The target was the putative damage-inducible protein DinB. The site considered here was a largely helical patch with an adjoining loop, and the binder was a nanobody, a single antibody domain whose three variable loops are called CDR1, CDR2 and CDR3.

Target sequence: MTQIIEQVPVHLFNHLEREGAWSIGQVCQHLVMTELLFIKAIKQGLAADDLNAPSRQIDLLANEKRKFESPDFAKPQKDEVLTNEIMNKNLTETRRNLLKLIEGEEDLTIFNGKAAKHPFFKELSLKQWIELLYIHEARHISQILRIQRFNVP

Starting nanobody: QVKLEESGGGLVQAGGSLRLSCAASERTSSPLVFAWFRQAPGAEREFVAVINWDSGNTYYADSVKGRFTISRDNAKVTVYLQMNNLKREDTAVYFCAVNESGVFYPRPNYGYYWGQGTQVTVSS

Residues were numbered sequentially along each chain, without an antibody numbering scheme. All structures and binding outcomes below were computed, and none was measured in an experiment. Each round made replacements in the best nanobody so far, the running best. At first this was the starting design, which could not be placed on DinB with confidence.

Round 1 tried N57L/Y59F in CDR2, where neither original residue had a known partner. The prediction for N57L/Y59F against DinB was essentially no effect, so the starting design stayed. Exchanging an amide for a hydrocarbon and removing the tyrosine hydroxyl made the loop greasier, but left its position on the target uncertain.

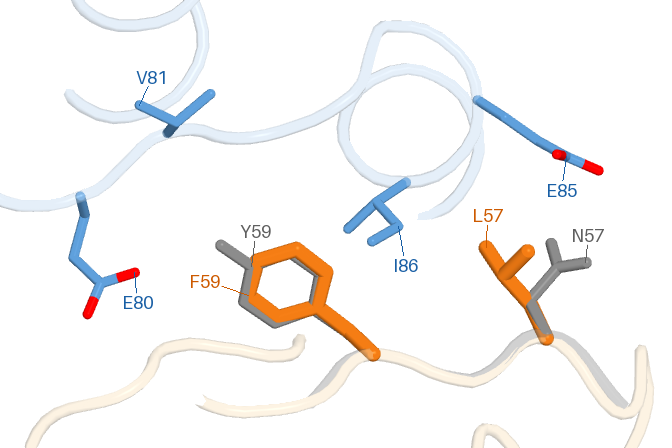
N57L/Y59F near target E80, V81, E85 and I86, with the old binder laid onto the new pose, old side chains in gray, new ones in orange and target residues in blue. Dashes in these pictures mark polar contacts in a single prediction; the description keeps to bonds found in a majority of the models.

Round 2 made S55K/Y59W, giving the same unplaced loop a positive charge and a larger ring. Predicted binding strength for this variant seemed lower than for the running best. No reliable pose emerged to show whether charge or bulk was responsible.

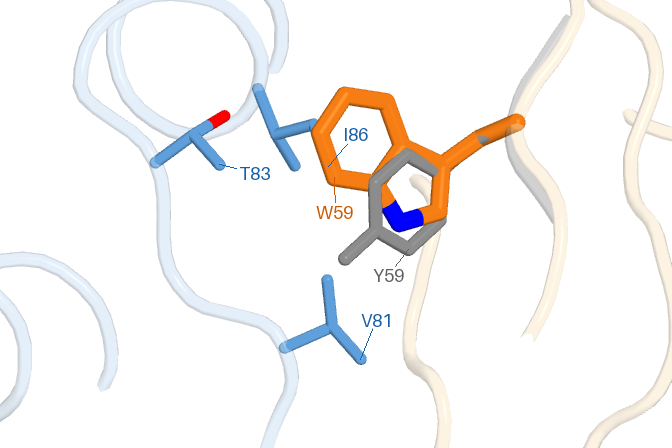
Y59W near target V81, T83 and I86, with the old binder laid onto the new pose.

Round 3 combined P31N/V103W/R107H, removing a rigid proline from CDR1 while enlarging a valine and replacing a charged arginine in CDR3. For this variant, computed affinity relative to the running best fell. With the placement doubtful both before and after, contacts offered no explanation.

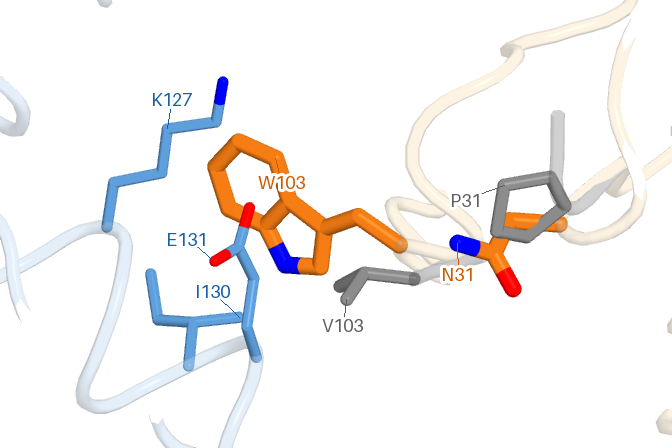
V103W and P31N with target K127, I130 and E131, the old binder overlaid on the new pose.

Round 4 tried N52D/Y59N in CDR2, turning an amide into an acid and an aromatic ring into a small amide. With N52D/Y59N, the binder's modelled hold on DinB loosened. Losing the ring may have cost packing surface, though there was no trustworthy structure to confirm it.

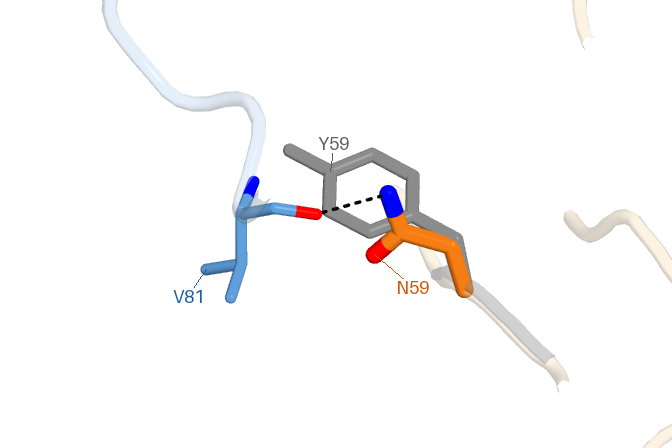
Y59N beside target V81, with the old binder overlaid on the new pose.

Round 5 made D54T/Y59F, stripping a negative charge and the tyrosine hydroxyl from CDR2. The predicted outcome, compared with the running best, was a loss, and the pose remained unsettled. Y59F had also appeared in the neutral first round, which cast suspicion on D54T without isolating it.

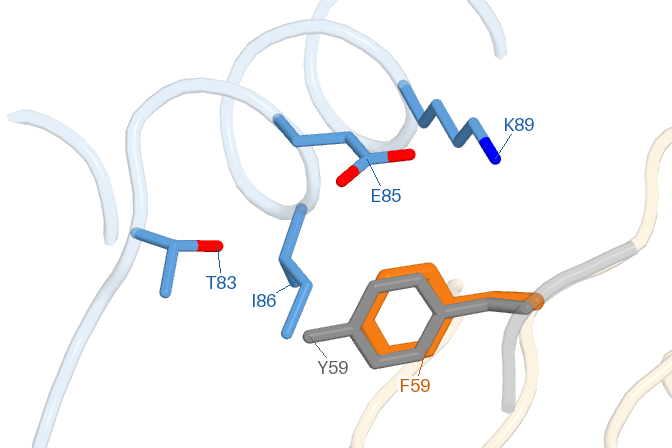
Y59F among target T83, E85, I86 and K89.

Round 6 introduced P31D/S101I, an acid for the CDR1 proline and a branched hydrocarbon for a small CDR3 serine. Once these were made, the computed interaction was undermined. Altered loop shape or crowding was conceivable, but no dependable contacts supported either.

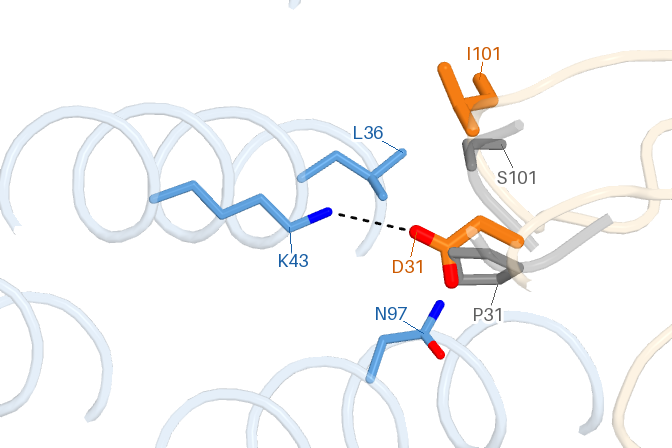
S101I and P31D with target L36, K43 and N97.

Round 7 rewrote a hydrophobic stretch of CDR3 with V103M/F104H/Y105L. Against DinB, the combination was predicted to be unfavorable. The variant had no convincing placement, so the result only suggested that something in the original valine and two rings was useful.

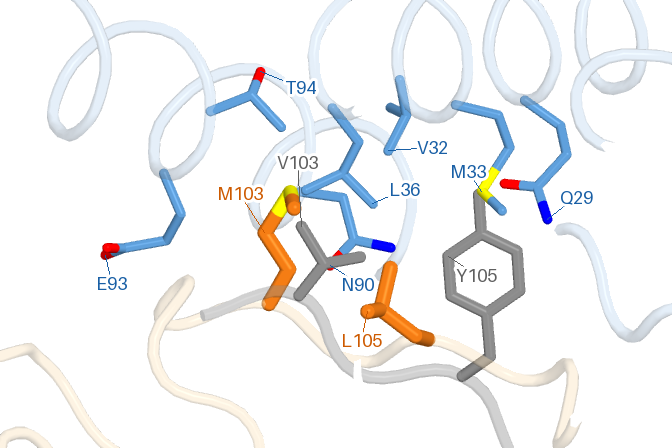
V103M and Y105L with target V32, M33, L36, N90 and their neighbors.

Round 8 tried Y59S/V103N, putting small polar groups in place of a CDR2 ring and a CDR3 hydrocarbon. Modelled binding seemed weaker than for the running best, still the starting design. The pose was again unresolved, although giving up nonpolar surface was a plausible cost.

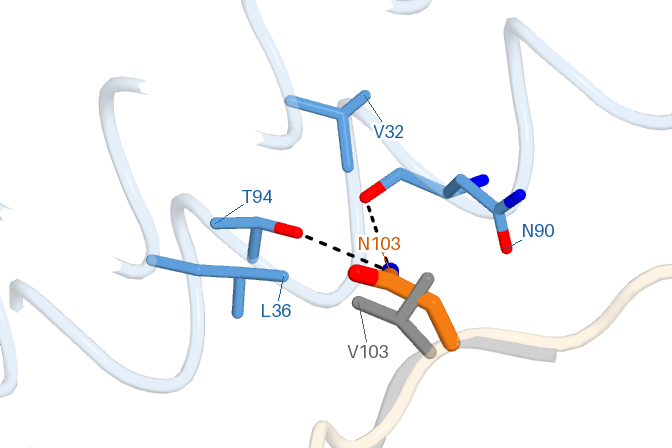
V103N among target V32, L36, N90 and T94.

Round 9 made N57D/R107S, adding an acid to CDR2 and removing a long, positive side chain from CDR3. Neither old residue had an established contact. Predicted affinity rose, and the variant became the running best. It could now be placed on DinB, with binder D57 grazing target K89 and binder S107 grazing target E80. An acid near a lysine made electrostatic sense, and shedding arginine's bulk may have let CDR3 settle, but the two effects could not be separated.

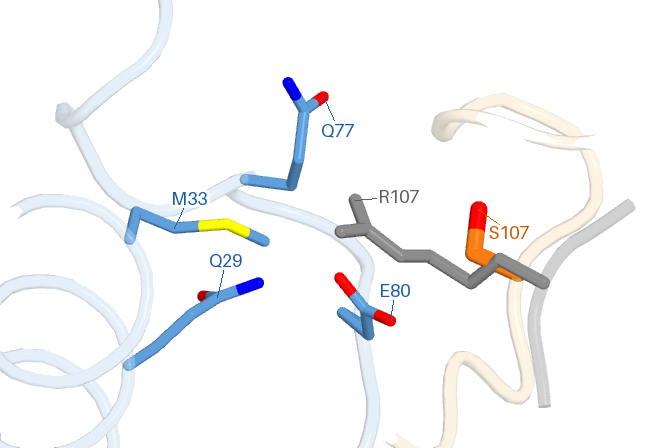
R107S with target Q29, M33, Q77 and E80.

Round 10 tried P31L/F104Y/Y110S. Binder P31 had rested on target N97, and binder Y110 on target M33 and Q77. Binder F104 had lain against target K89 while its backbone hydrogen-bonded to target N90. With these replacements, the predicted hold loosened, and the pose became uncertain again. Several working contacts had been disturbed together, so any of the changes could have been responsible.

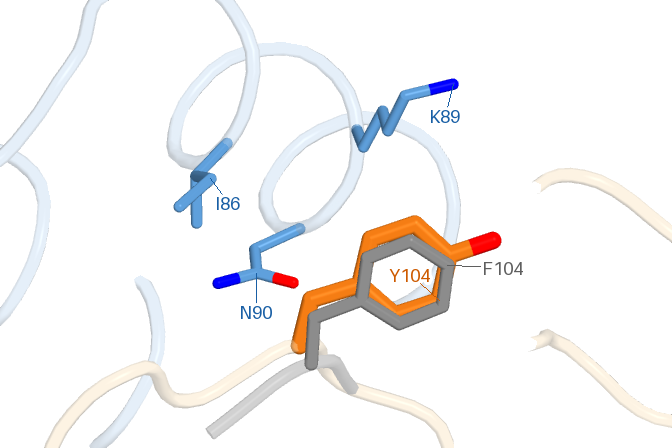
F104Y beside target I86, K89 and N90.

Round 11 made E100N/Y105F in CDR3. Binder E100 had no consistent partner, while binder Y105 lay against target M33. The computed outcome was a gain, and both replacements were carried forward. F105 now packed against target V32 as well as M33, while N100 still made no lasting contact. Nearby, binder P106 settled onto target I86, and binder S107 gained a backbone hydrogen bond to target E80. A ring without a hydroxyl probably suited the nonpolar patch, though removing the charge at binder position 100 could also have helped.

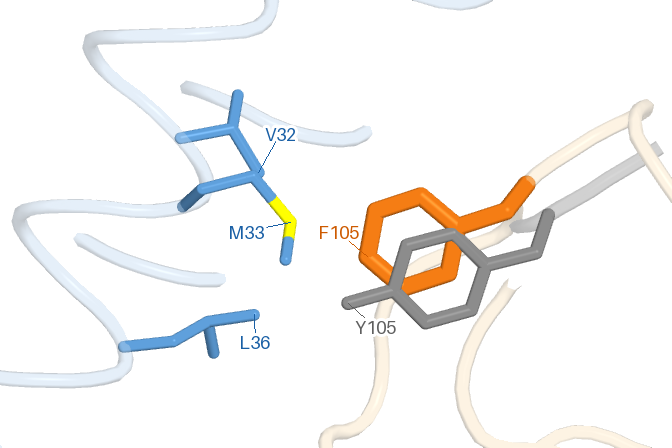
Y105F with target V32, M33 and L36.

Round 12 introduced G102K/P106A in CDR3. Binder G102 had just brushed target E93, and binder P106 had leaned on target E80 and I86. Once the pair was made, the modelled interaction was severely undermined, and no credible pose remained. A lysine near a glutamate might have looked attractive, but glycine permits unusual backbone angles and proline restricts them, so replacing both may have reshaped the loop.

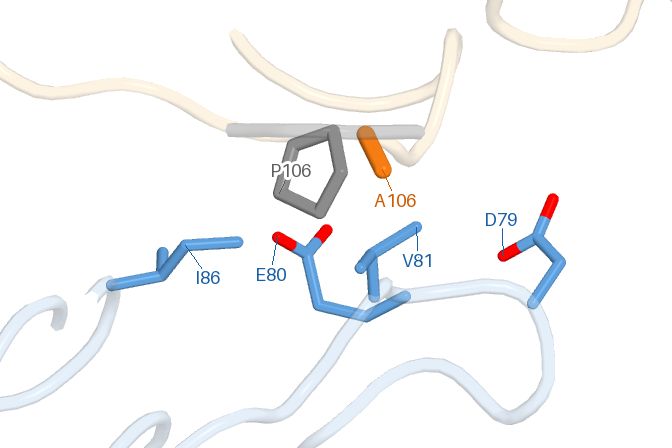
P106A with target D79, E80, V81 and I86.

Round 13 tried P31H/S101F, where binder P31 had touched target N97 and binder S101 had sat against target L36. The prediction against DinB was strongly unfavorable, and the binder lost its defined placement. The aromatic side chains may have been too large. Round 6 had also enlarged position 101, but both rounds removed P31 too, leaving the cause ambiguous.

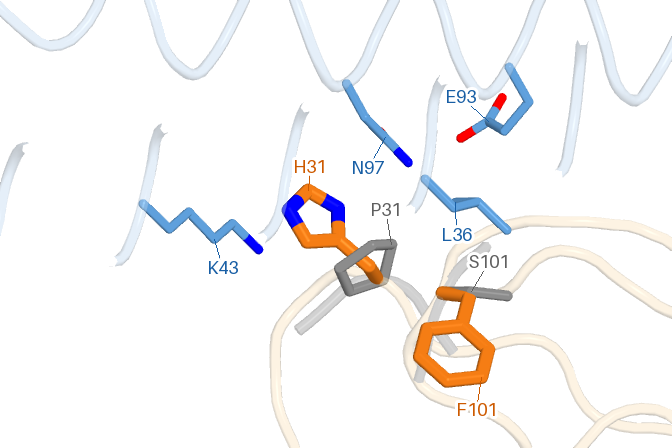
S101F and P31H with target L36, K43, E93 and N97.

Round 14 made G102V/N109D at CDR3 residues that had only skimmed target E93 and Q77, respectively. Predicted binding seemed far weaker than for the running best, and new contacts could not be assigned. Both replacements of G102 had now accompanied large losses, suggesting that the loop needed glycine's small size or flexibility, although neither was tested alone.

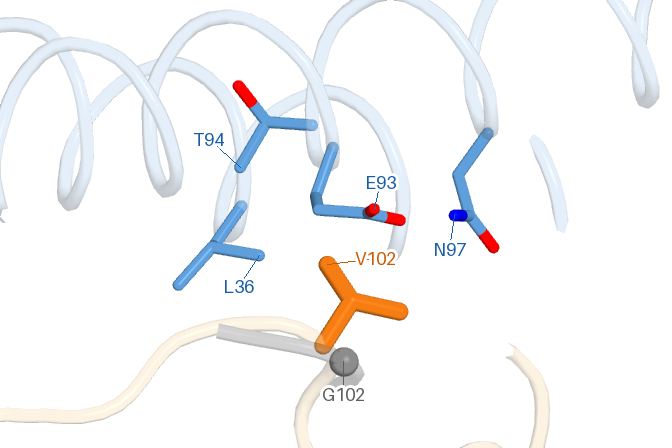
G102V among target L36, E93, T94 and N97.

Round 15 combined S101T/P106V/S107N in CDR3. S101 had packed against target L36, P106 against target E80 and I86, and S107 had a backbone hydrogen bond to target E80. Expected affinity rose, making this the running best. T101 kept the L36 contact and added a backbone hydrogen bond to target N97. V106 only brushed the proline's former partners, N107 lightly met target Q77 and E80, and binder F105 lost target V32. However, target K89 gained a salt bridge from binder D57 and packing from binder F104. The interface seemed to have shifted toward that lysine, engaging both its charged tip and its hydrocarbon stem, though no single replacement could claim the credit.

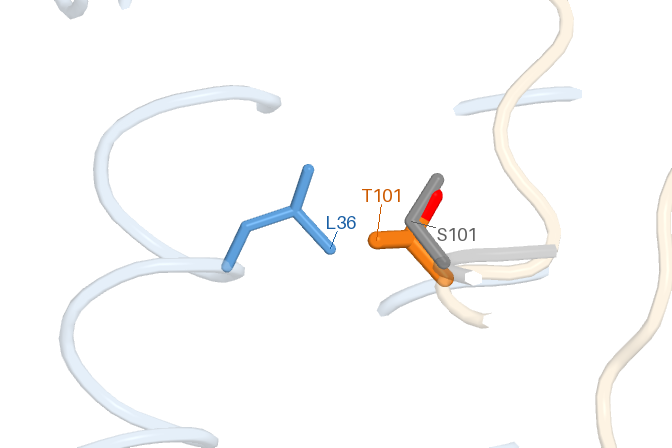
S101T beside target L36.

Round 16 tried L32S/V33A, shrinking two CDR1 residues that had no persistent contact with DinB. With L32S/V33A, the computed hold tightened, and the pair was kept. Neither new residue touched the target steadily, so contacts did not explain the gain. Smaller side chains may have given neighboring loops room to settle.

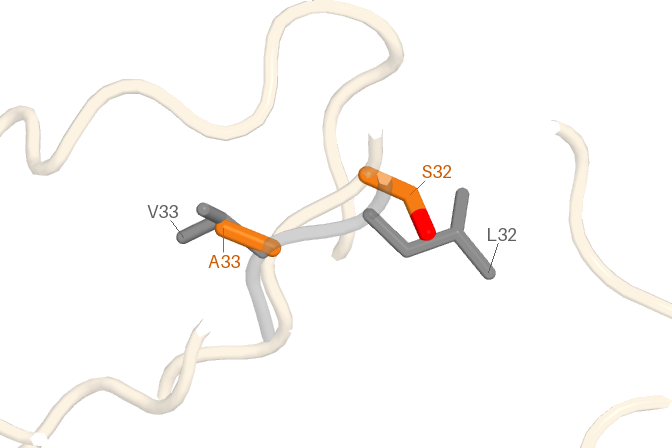
L32S/V33A in the binder, with no target residue close enough to be drawn.

Round 17 made P31G/T101S/V103F. Binder P31 had rested on target N97, binder T101 had engaged target L36 and N97, and binder V103 had packed against target L36 and N90. Compared with the running best, the predicted outcome was a large loss. G31 only grazed target K100, and S101 kept the backbone bond to N97 but lost L36. Yet F103 spread across target V32, L36, N90, E93 and T94, binder D54 formed a salt bridge with target K100, and binder Y110 gained packing and a hydrogen bond with target E80. These additions did not account for the result. The ring may have crowded the site, or glycine may have left CDR1 too flexible.

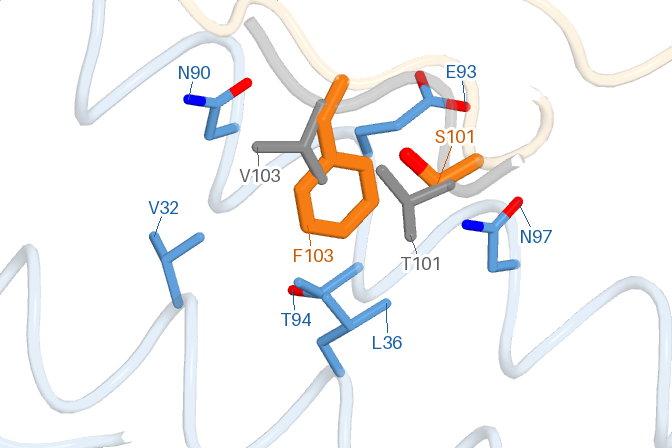
V103F and T101S with target V32, L36, N90, E93, T94 and N97.

Round 18 introduced Y59H/F104Q/N107T. Binder Y59 had hydrogen-bonded to target T83 and covered target E85 and I86, binder F104 had lain on target I86 and K89, and binder N107 had skimmed target Q77 and E80. Once these replacements were made, the predicted interaction was undermined. H59 retained only I86, and Q104 only the existing backbone bond to target N90. Binder T107 and V106 packed on target E80 and I86, respectively, and binder T58 gained a backbone hydrogen bond to target K89. Those additions apparently could not repay the loss of two broad aromatic surfaces.

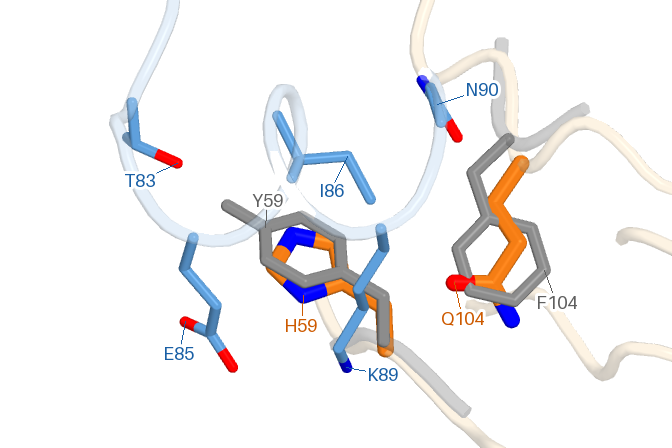
Y59H and F104Q with target T83, E85, I86, K89 and N90.

The best design overall came from round 16 and carried L32S/V33A/N57D/E100N/S101T/Y105F/P106V/R107N. It was predicted to bind far better than the start, with moderate confidence in its interface.

Final nanobody: QVKLEESGGGLVQAGGSLRLSCAASERTSSPSAFAWFRQAPGAEREFVAVINWDSGDTYYADSVKGRFTISRDNAKVTVYLQMNNLKREDTAVYFCAVNNTGVFFVNPNYGYYWGQGTQVTVSS

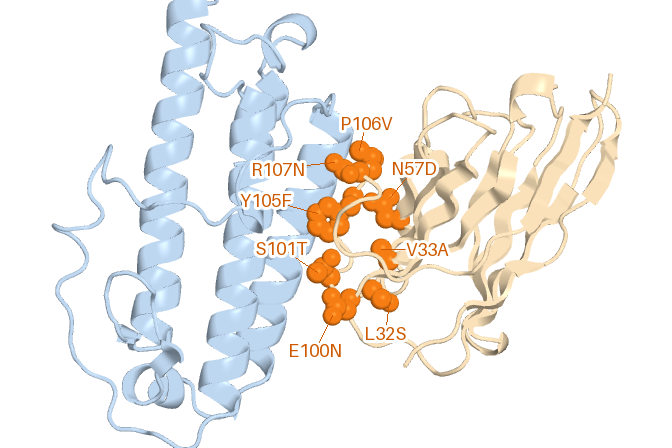
The final complex, with DinB in pale blue, the binder in pale orange and side chains that differ from the start as orange spheres.

Taken together, the predictions favored a hydrophobic CDR3 center: binder V103 on target L36 and N90, F104 on target I86 and K89, and F105 on target M33 and L36. A compact T101 also met L36, and backbone hydrogen bonds tied T101 and F104 to target N97 and N90, respectively. Around that center they favored an acid at binder position 57 for target K89, a tyrosine at 59 for target T83, E85 and I86, and a proline at 31 against target N97. Binder N52 and Y110 supplied hydrogen bonds to target E93 and Q77, while small residues suited binder positions 32 and 33.

The predictions disfavored replacing binder P31 or G102, putting bulky side chains at 101 or 103, and trading the rings at 59 and 104 for smaller polar groups. Because replacements always came in combination, each of these preferences remained an inference.